Mutating a minibinder against a Zymoseptoria SnoaL-like protein

The target is a SnoaL-like domain-containing protein from Zymoseptoria: MSKSKASPPQGKTSKVDEPGTSPPSPDISTEELTAMLIKIGHAGMKALNNRDWNGRDDDQNFHKLLSPEFRVRFWNNPKGLSMAENAKWMREFVLEKYPEHRVEVIQVTPKVFEKEGTAVMYTECDEHNAPPGVVTRVIYEFKWRKEEDGWRCFHMSSMRAFQ

The starting binder is: MKLLYRLISFLLNGAIDPIADAIGGDKDTIYRLLFSGNPKFQKAIRELEKKLDKLINDDILSESFMDIFEEFAEDVEEILKEAKK

Co-folded model of the target and the binder:
């Protein structure tokens, strides 16, 4: 397990560990959903830092938070990526080349649109050591919607600030 | 309101380099237009701010901050093409 690549957009593709391996209930209050989204944002980056997605059952649980229509979008990629494509890219391009890579969450800012049954979440991060000794600010955008069996993420995009 | 300013600052500090790369433009020329007060550039920045404000405060399900950044990049490209005339 050695990872080392400069970072195109990376999302929170890691599973949400505890307590919520299940999608947040469709009956959840706005206040509870907001708190849960913040926890999910932090947990996802922690799981990435721990490399807790390689062949463990946790990767399967994370997929339960994604809509079947989920796409990862980044600059100059209009079709976007599936979760599997994004995870493969992250593992092979970044983590293998830059084994000291880690993501530090600066702030998670969710906004719930209760009447529409949607939410957006911006996660501001510092990406460290891709390449070694470099810190790059990254902003991720996650969009969630209420589906029949719970809230699911259907969109992730991100952009890196050079230097 | 705090989020809005963080997104604008992030774009202006981080997005200029990828915009320059994508459109083949000179990075120094883009910065010069930004800081010279070029009216079309200032208009593009105001439209960017307006669109980001709407995105983070309204439910616009089909739109992403990436769409807004791409529109801004198109505006910058047009401004650079006109400046070459």
């Amino acid at each position: 397990m050695s990872k080392s690549k400069a970072s195109p957009p990376q999302g929170k593709t890691s599973k949400v560990d505890e307590p919520g391996t299940s999608p947040p209930s469709p009956d959840i209050s706005t206040e509870e959903l907001t708190a849960m989204l913040i926890k999910i944002g932090h947990a996802g980056m922690k799981a990435l830092n721990n490399r807790d997605w390689n062949g463990r059952d946790d990767d399967q649980n994370f997929h339960k938070l994604l809509s079947p229509e989920f796409r990862v979008r980044f600059w100059n990629n209009p079709k976007g990526l599936s979760m599997a494509e994004n995870a493969k890219w992250m593992r092979e391009f970044v983590l293998e080349k830059y084994p000291e890579h880690r993501v530090e969450v600066i702030q998670v800012t969710p906004k719930v649109f209760e009447k529409e049954g949607t939410a957006v979440m911006y996660t501001e991060c510092d990406e460290h050591n891709a390449p070694p000794g470099v810190v790059t600010r990254v902003i991720y955008e996650f969009k969630w919607r209420k589906e029949e069996d719970g809230w699911r993420c259907f969109h992730m995009s991100s952009m890196r600030a050079f230097q | 309101m705090k989020l809005l300013y963080r997104l604008i600052s992030f774009l202006l500090n981080g997005a200029i380099d990828p915009i320059a790369d994508a459109i083949g433009g000179d990075k120094d020329t883009i910065y010069r237009l930004l800081f010279s007060g070029n009216p079309k550039f200032q208009k593009a920045i105001r439209e960017l701010e307006k669109k980001l404000d709407k995105l983070i405060n309204d439910d616009i399900l089909s739109e992403s901050f990436m769409d807004i950044f791409e529109e801004f990049a198109e505006d910058v490209e047009e401004i650079l093409k006109e400046a070459k005339k």

All structures and binding outcomes here come from computed models of the complex, not from measurement.

The first variant, L7E+P18S+S64G, is a far poorer predicted binder than the starting design, which remains the baseline. Binder Leu7 normally rests on target Ile139, Pro18 lies against target Phe162, and Ser64 hydrogen-bonds to target Glu141 and Ser157. The variant cannot be placed reliably. A charge against a hydrophobic strand residue and the loss of a bonding hydroxyl are both plausible causes.

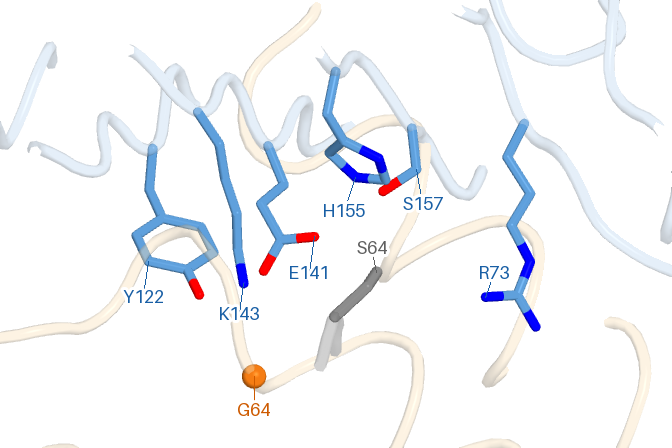
S64G overlaid on the baseline pose near target Glu141 and Ser157, with the old side chain gray, the new one orange and target residues blue. Only one of the repeated predictions is pictured each time, with dashes for its possible hydrogen bonds; the description keeps to bonds found in a majority of the models.

M66F is expected to be a much weaker binder and is dropped. Met66, in the binder's fourth helix, fits against target Arg73, Phe74, Trp75 and Met159. Phenylalanine yields no dependable pose, perhaps because its rigid ring cannot adapt to that space as methionine does.

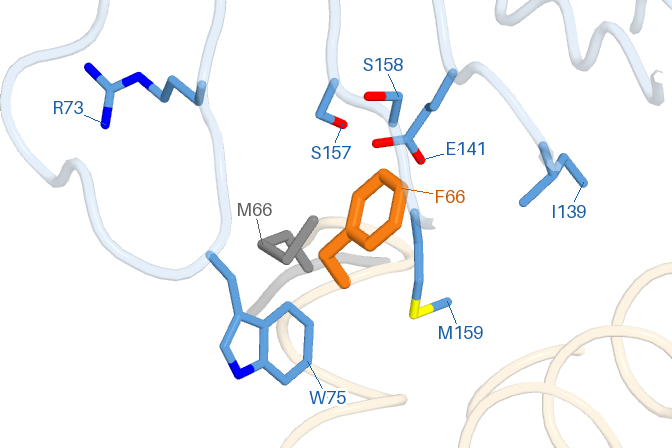
M66F with target Arg73, Trp75 and Met159.

With N13S, predicted binding is essentially unchanged, and the baseline stays. Asn13, in the binder's first helix, only grazes target Phe162, and serine does little more, brushing Ala161 as well. The position appears peripheral.

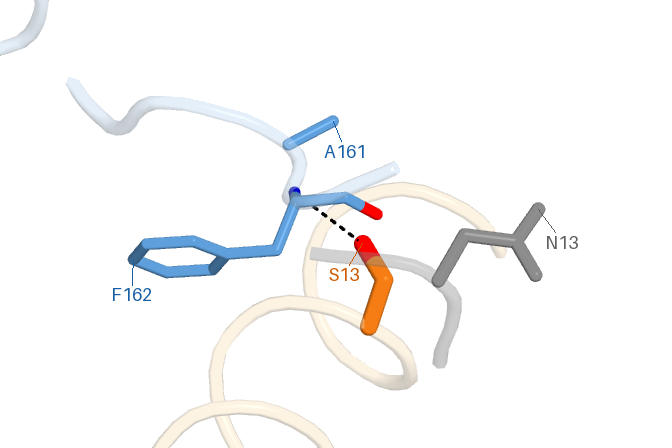
N13S beside target Ala161 and Phe162.

D59P is a better predicted binder and becomes the baseline. Asp59, in a binder loop, lies against target Phe113 and Glu116 and hydrogen-bonds to Thr118, but this brings two negative charges close together. Proline keeps the packing and bonds to Thr118 through the backbone, while binder Leu61 also reaches target Phe113. Relief of the repulsion with Glu116 probably helps, as may a stiffer loop.

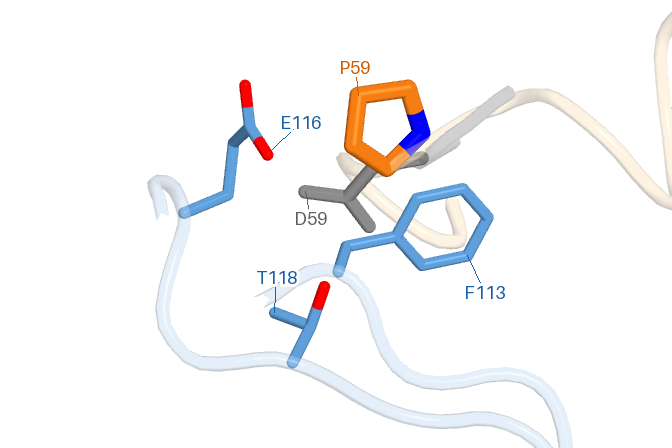
D59P with target Phe113, Glu116 and Thr118.

G14Q+D17S+M66V is expected to bind more strongly still, and all three mutations are carried forward. Where binder Gly14 hardly meets the target, glutamine lies across target Met159 and Ala161 and hydrogen-bonds to the backbone of Arg160 and Phe162. Binder Ser17 sits more closely on Phe162 than aspartate did, and Val66 keeps contact with target Trp75 while giving up Phe74. The glutamine, whose amide suits exposed backbone, is the most visible gain, but the contributions cannot be separated.

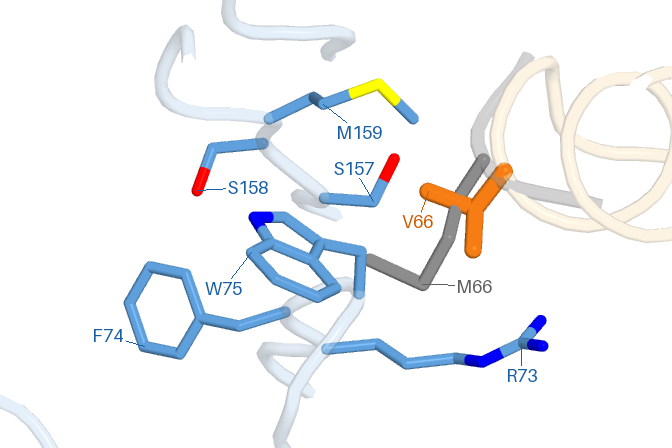
M66V with target Phe74, Trp75 and Met159.

P59Y makes a much poorer predicted binder and is discarded. The compact proline on target Phe113 and Glu116 gives way to a large aromatic, and no convincing complex emerges. Aspartate and proline both fit here, so tyrosine may simply be too bulky.

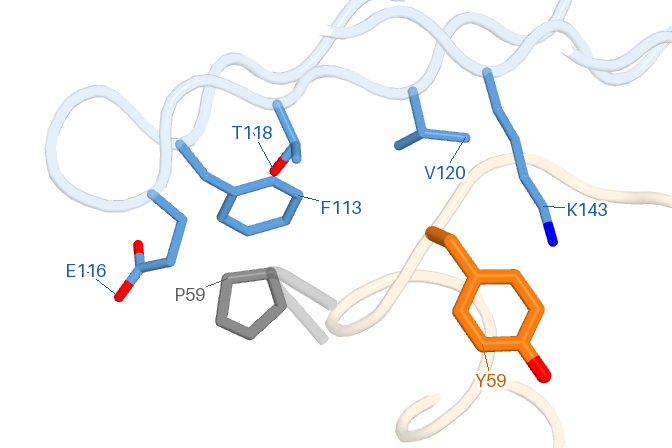
P59Y overlaid on the baseline pose near target Phe113, Glu116 and Thr118.

R6E+L11A+F65S is also expected to bind far more weakly than the baseline. Binder Arg6 forms a salt bridge with target Glu124, whereas glutamate brings a like charge and only hydrogen-bonds to target Gln107. Binder Ala11 falls short of target Met159, which leucine touches. Binder Phe65 covers target Tyr122, Ile139, Glu141, Ser158 and Met159; serine bonds to Glu141 but leaves that broad patch of sheet uncovered. Any of these losses could matter.

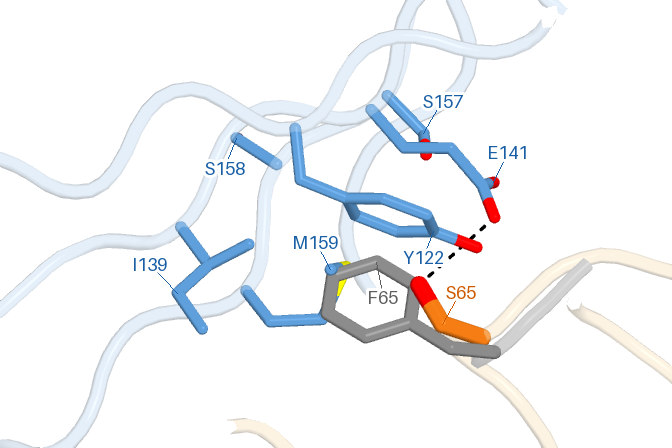
F65S with target Tyr122, Ile139, Glu141 and Met159.

For R6N+D67R+E70D, the prediction is a far poorer binder, so the baseline holds. Asparagine cannot replace the charge that binder Arg6 offers target Glu124, and D67R turns the salt-bridge partner of target Arg73 into another arginine. Binder Glu70 by now only skims Arg73. Disrupted charge pairing is a reasonable inference, though there is no trustworthy pose to check it against.

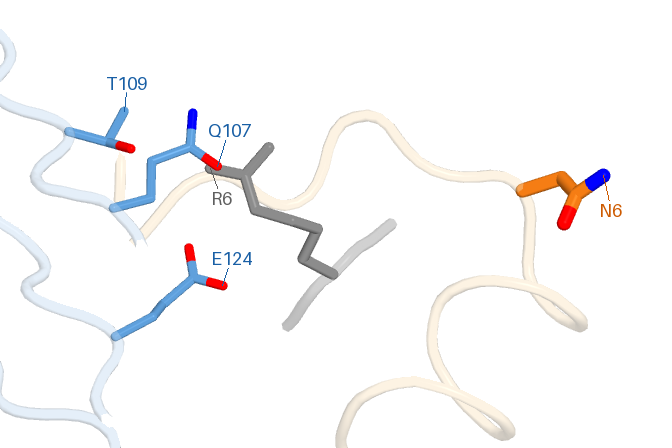
R6N overlaid on the baseline pose near target Gln107, Thr109 and Glu124.

R6Y+F10Y+P18N is expected to be a much weaker binder and is set aside. Binder Tyr6 hydrogen-bonds to target Glu124 and Arg137, but the salt bridge is gone. Binder Tyr10 keeps most of phenylalanine's packing and bonds to the backbone of target Arg137 and Met159, yet loses Ala161. Binder Asn18 scarcely reaches target Phe162, and Gln14 loses its bond to that residue's backbone. The new hydrogen bonds apparently do not compensate for what is lost.

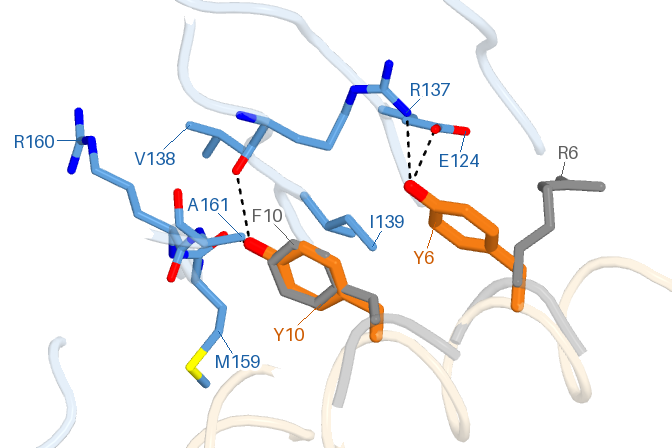
F10Y and R6Y with target Glu124, Arg137, Ile139 and Met159.

P18E+L61E+F65M is likewise a far poorer predicted binder. Binder Met65 reproduces the contacts of phenylalanine, and Glu18 lies on target Trp75 instead of Phe162. The clearest loss is in the binder loop, where Leu61 nestles among target Phe113, Thr118, Lys143 and Phe154 but glutamate makes no lasting contact. That largely nonpolar site seems unsuited to a carboxylate, although the other mutations may share the blame.

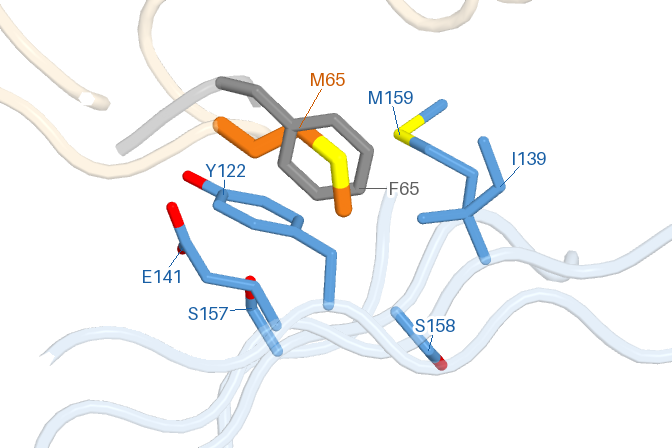
F65M with target Tyr122, Ile139, Glu141 and Met159.

R6Y+L11I+F65Y is expected to bind much more weakly, and the baseline is retained. The variant removes the salt bridge to target Glu124, puts a β-branched residue where binder Leu11 meets target Met159, and adds a hydroxyl to the ring covering target Tyr122 and Ile139. Its pose is too uncertain to show which matters most.

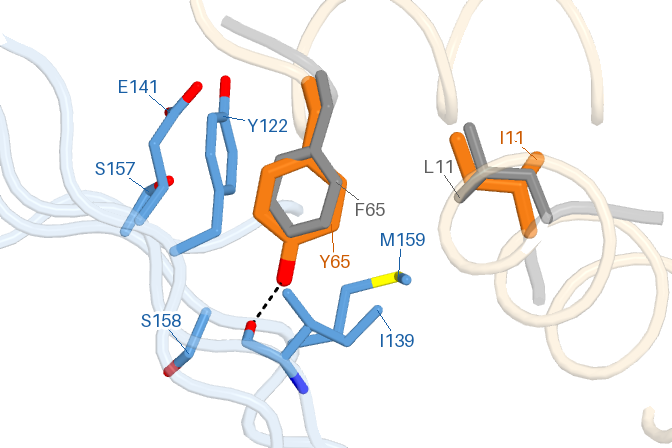
F65Y and L11I with target Tyr122, Ile139 and Met159.

L7F gives a far poorer predicted binder and is not kept. Binder Leu7 sits against target Tyr122 and Ile139, and with phenylalanine the binder finds no reliable placement. Both residues are hydrophobic, so size or shape is the likely problem.

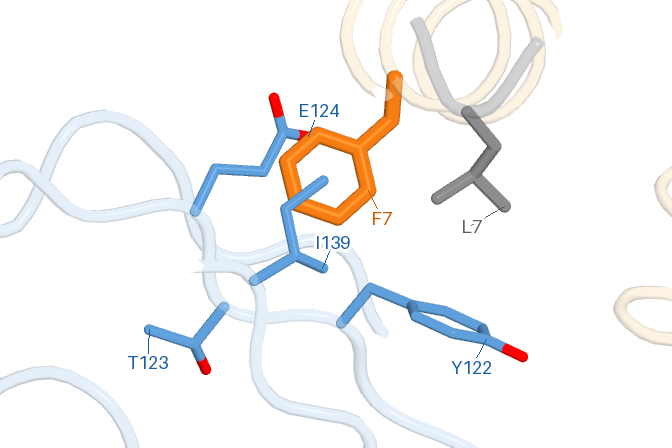
L7F overlaid on the baseline pose near target Tyr122 and Ile139.

R6P+I56V+D58E is expected to be a much weaker binder, leaving the baseline in place. Binder Val56 still rests on target Tyr122 as isoleucine does, and Glu58, like aspartate, just brushes target Phe113. Binder Pro6, however, loses arginine's contacts with target Thr109 and Glu124, and neighboring Leu7 comes off Tyr122. Proline may also distort the first helix, making it the leading suspect.

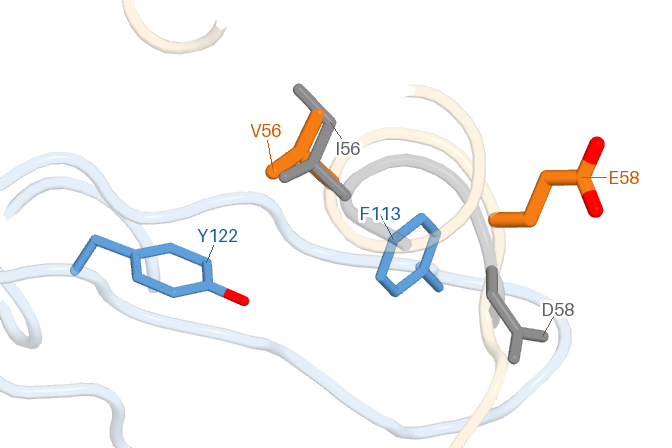
I56V and D58E with target Tyr122 and Phe113.

D58E alone is a better predicted binder and becomes the baseline, which suggests that the previous variant suffered from R6P, I56V or both. This binder loop residue still only grazes target Phe113. Nearby, binder Ile60 gains a backbone hydrogen bond to target Lys143, while bonds to target Thr109, Lys111 and Thr118 disappear. The contacts do not readily explain the gain.

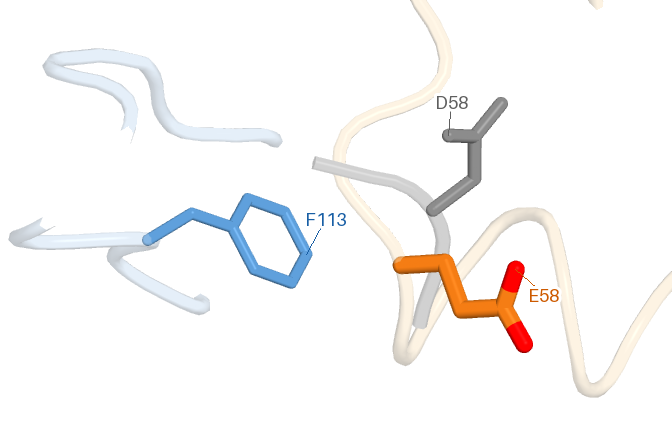
D58E beside target Phe113.

N13S+E58Y+F65Q is a far poorer predicted binder than that baseline and has no credible pose. N13S made little difference earlier, so suspicion falls on the tyrosine at a loop position that hardly meets target Phe113, and on the polar glutamine replacing binder Phe65 over target Tyr122, Ile139 and Met159.

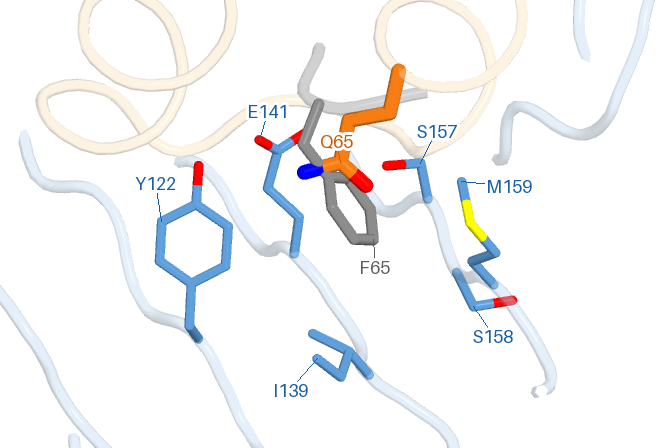
F65Q overlaid on the baseline pose near target Tyr122, Ile139 and Met159.

The best design overall carries G14Q+D17S+D58E+D59P+M66V. It has a confidently modelled interface and is expected to be a much stronger binder than the starting design.

Its sequence is: MKLLYRLISFLLNQAISPIADAIGGDKDTIYRLLFSGNPKFQKAIRELEKKLDKLINEPILSESFVDIFEEFAEDVEEILKEAKK

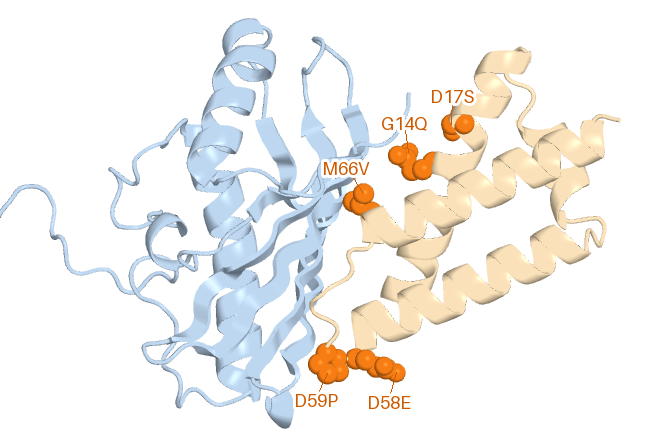
The whole final complex, with the target pale blue, the binder pale orange and side chains that differ from the start as orange spheres.

The predictions favor a binder that covers the hydrophobic sheet surface around target Tyr122, Ile139 and Met159 with closely fitting nonpolar side chains: Leu3, Leu7, Phe10, Leu11, Ile56, Phe65 and Phe69. Leucine is preferred to phenylalanine at binder position 7, and a modest aliphatic residue such as valine suits position 66. Every variant that replaces Phe65 fares poorly, although each carries other mutations too.

Around that core, the models favor complementary polar groups: binder Arg6 against target Glu124, Asp67 against target Arg73, Ser64 bonding to target Glu141 and Ser157, and Gln14 reaching the backbone of target Arg160 and Phe162, with Pro18 resting on the latter. In the binder loop they favor glutamate at 58, a compact, uncharged proline at 59 beside target Glu116, and leucine at 61 against target Phe154. The changes to avoid, on these predictions, are aromatic bulk at binder positions 7, 59 and 66 and, less certainly, charges on the nonpolar patches, like charges facing each other, and the loss of either salt bridge.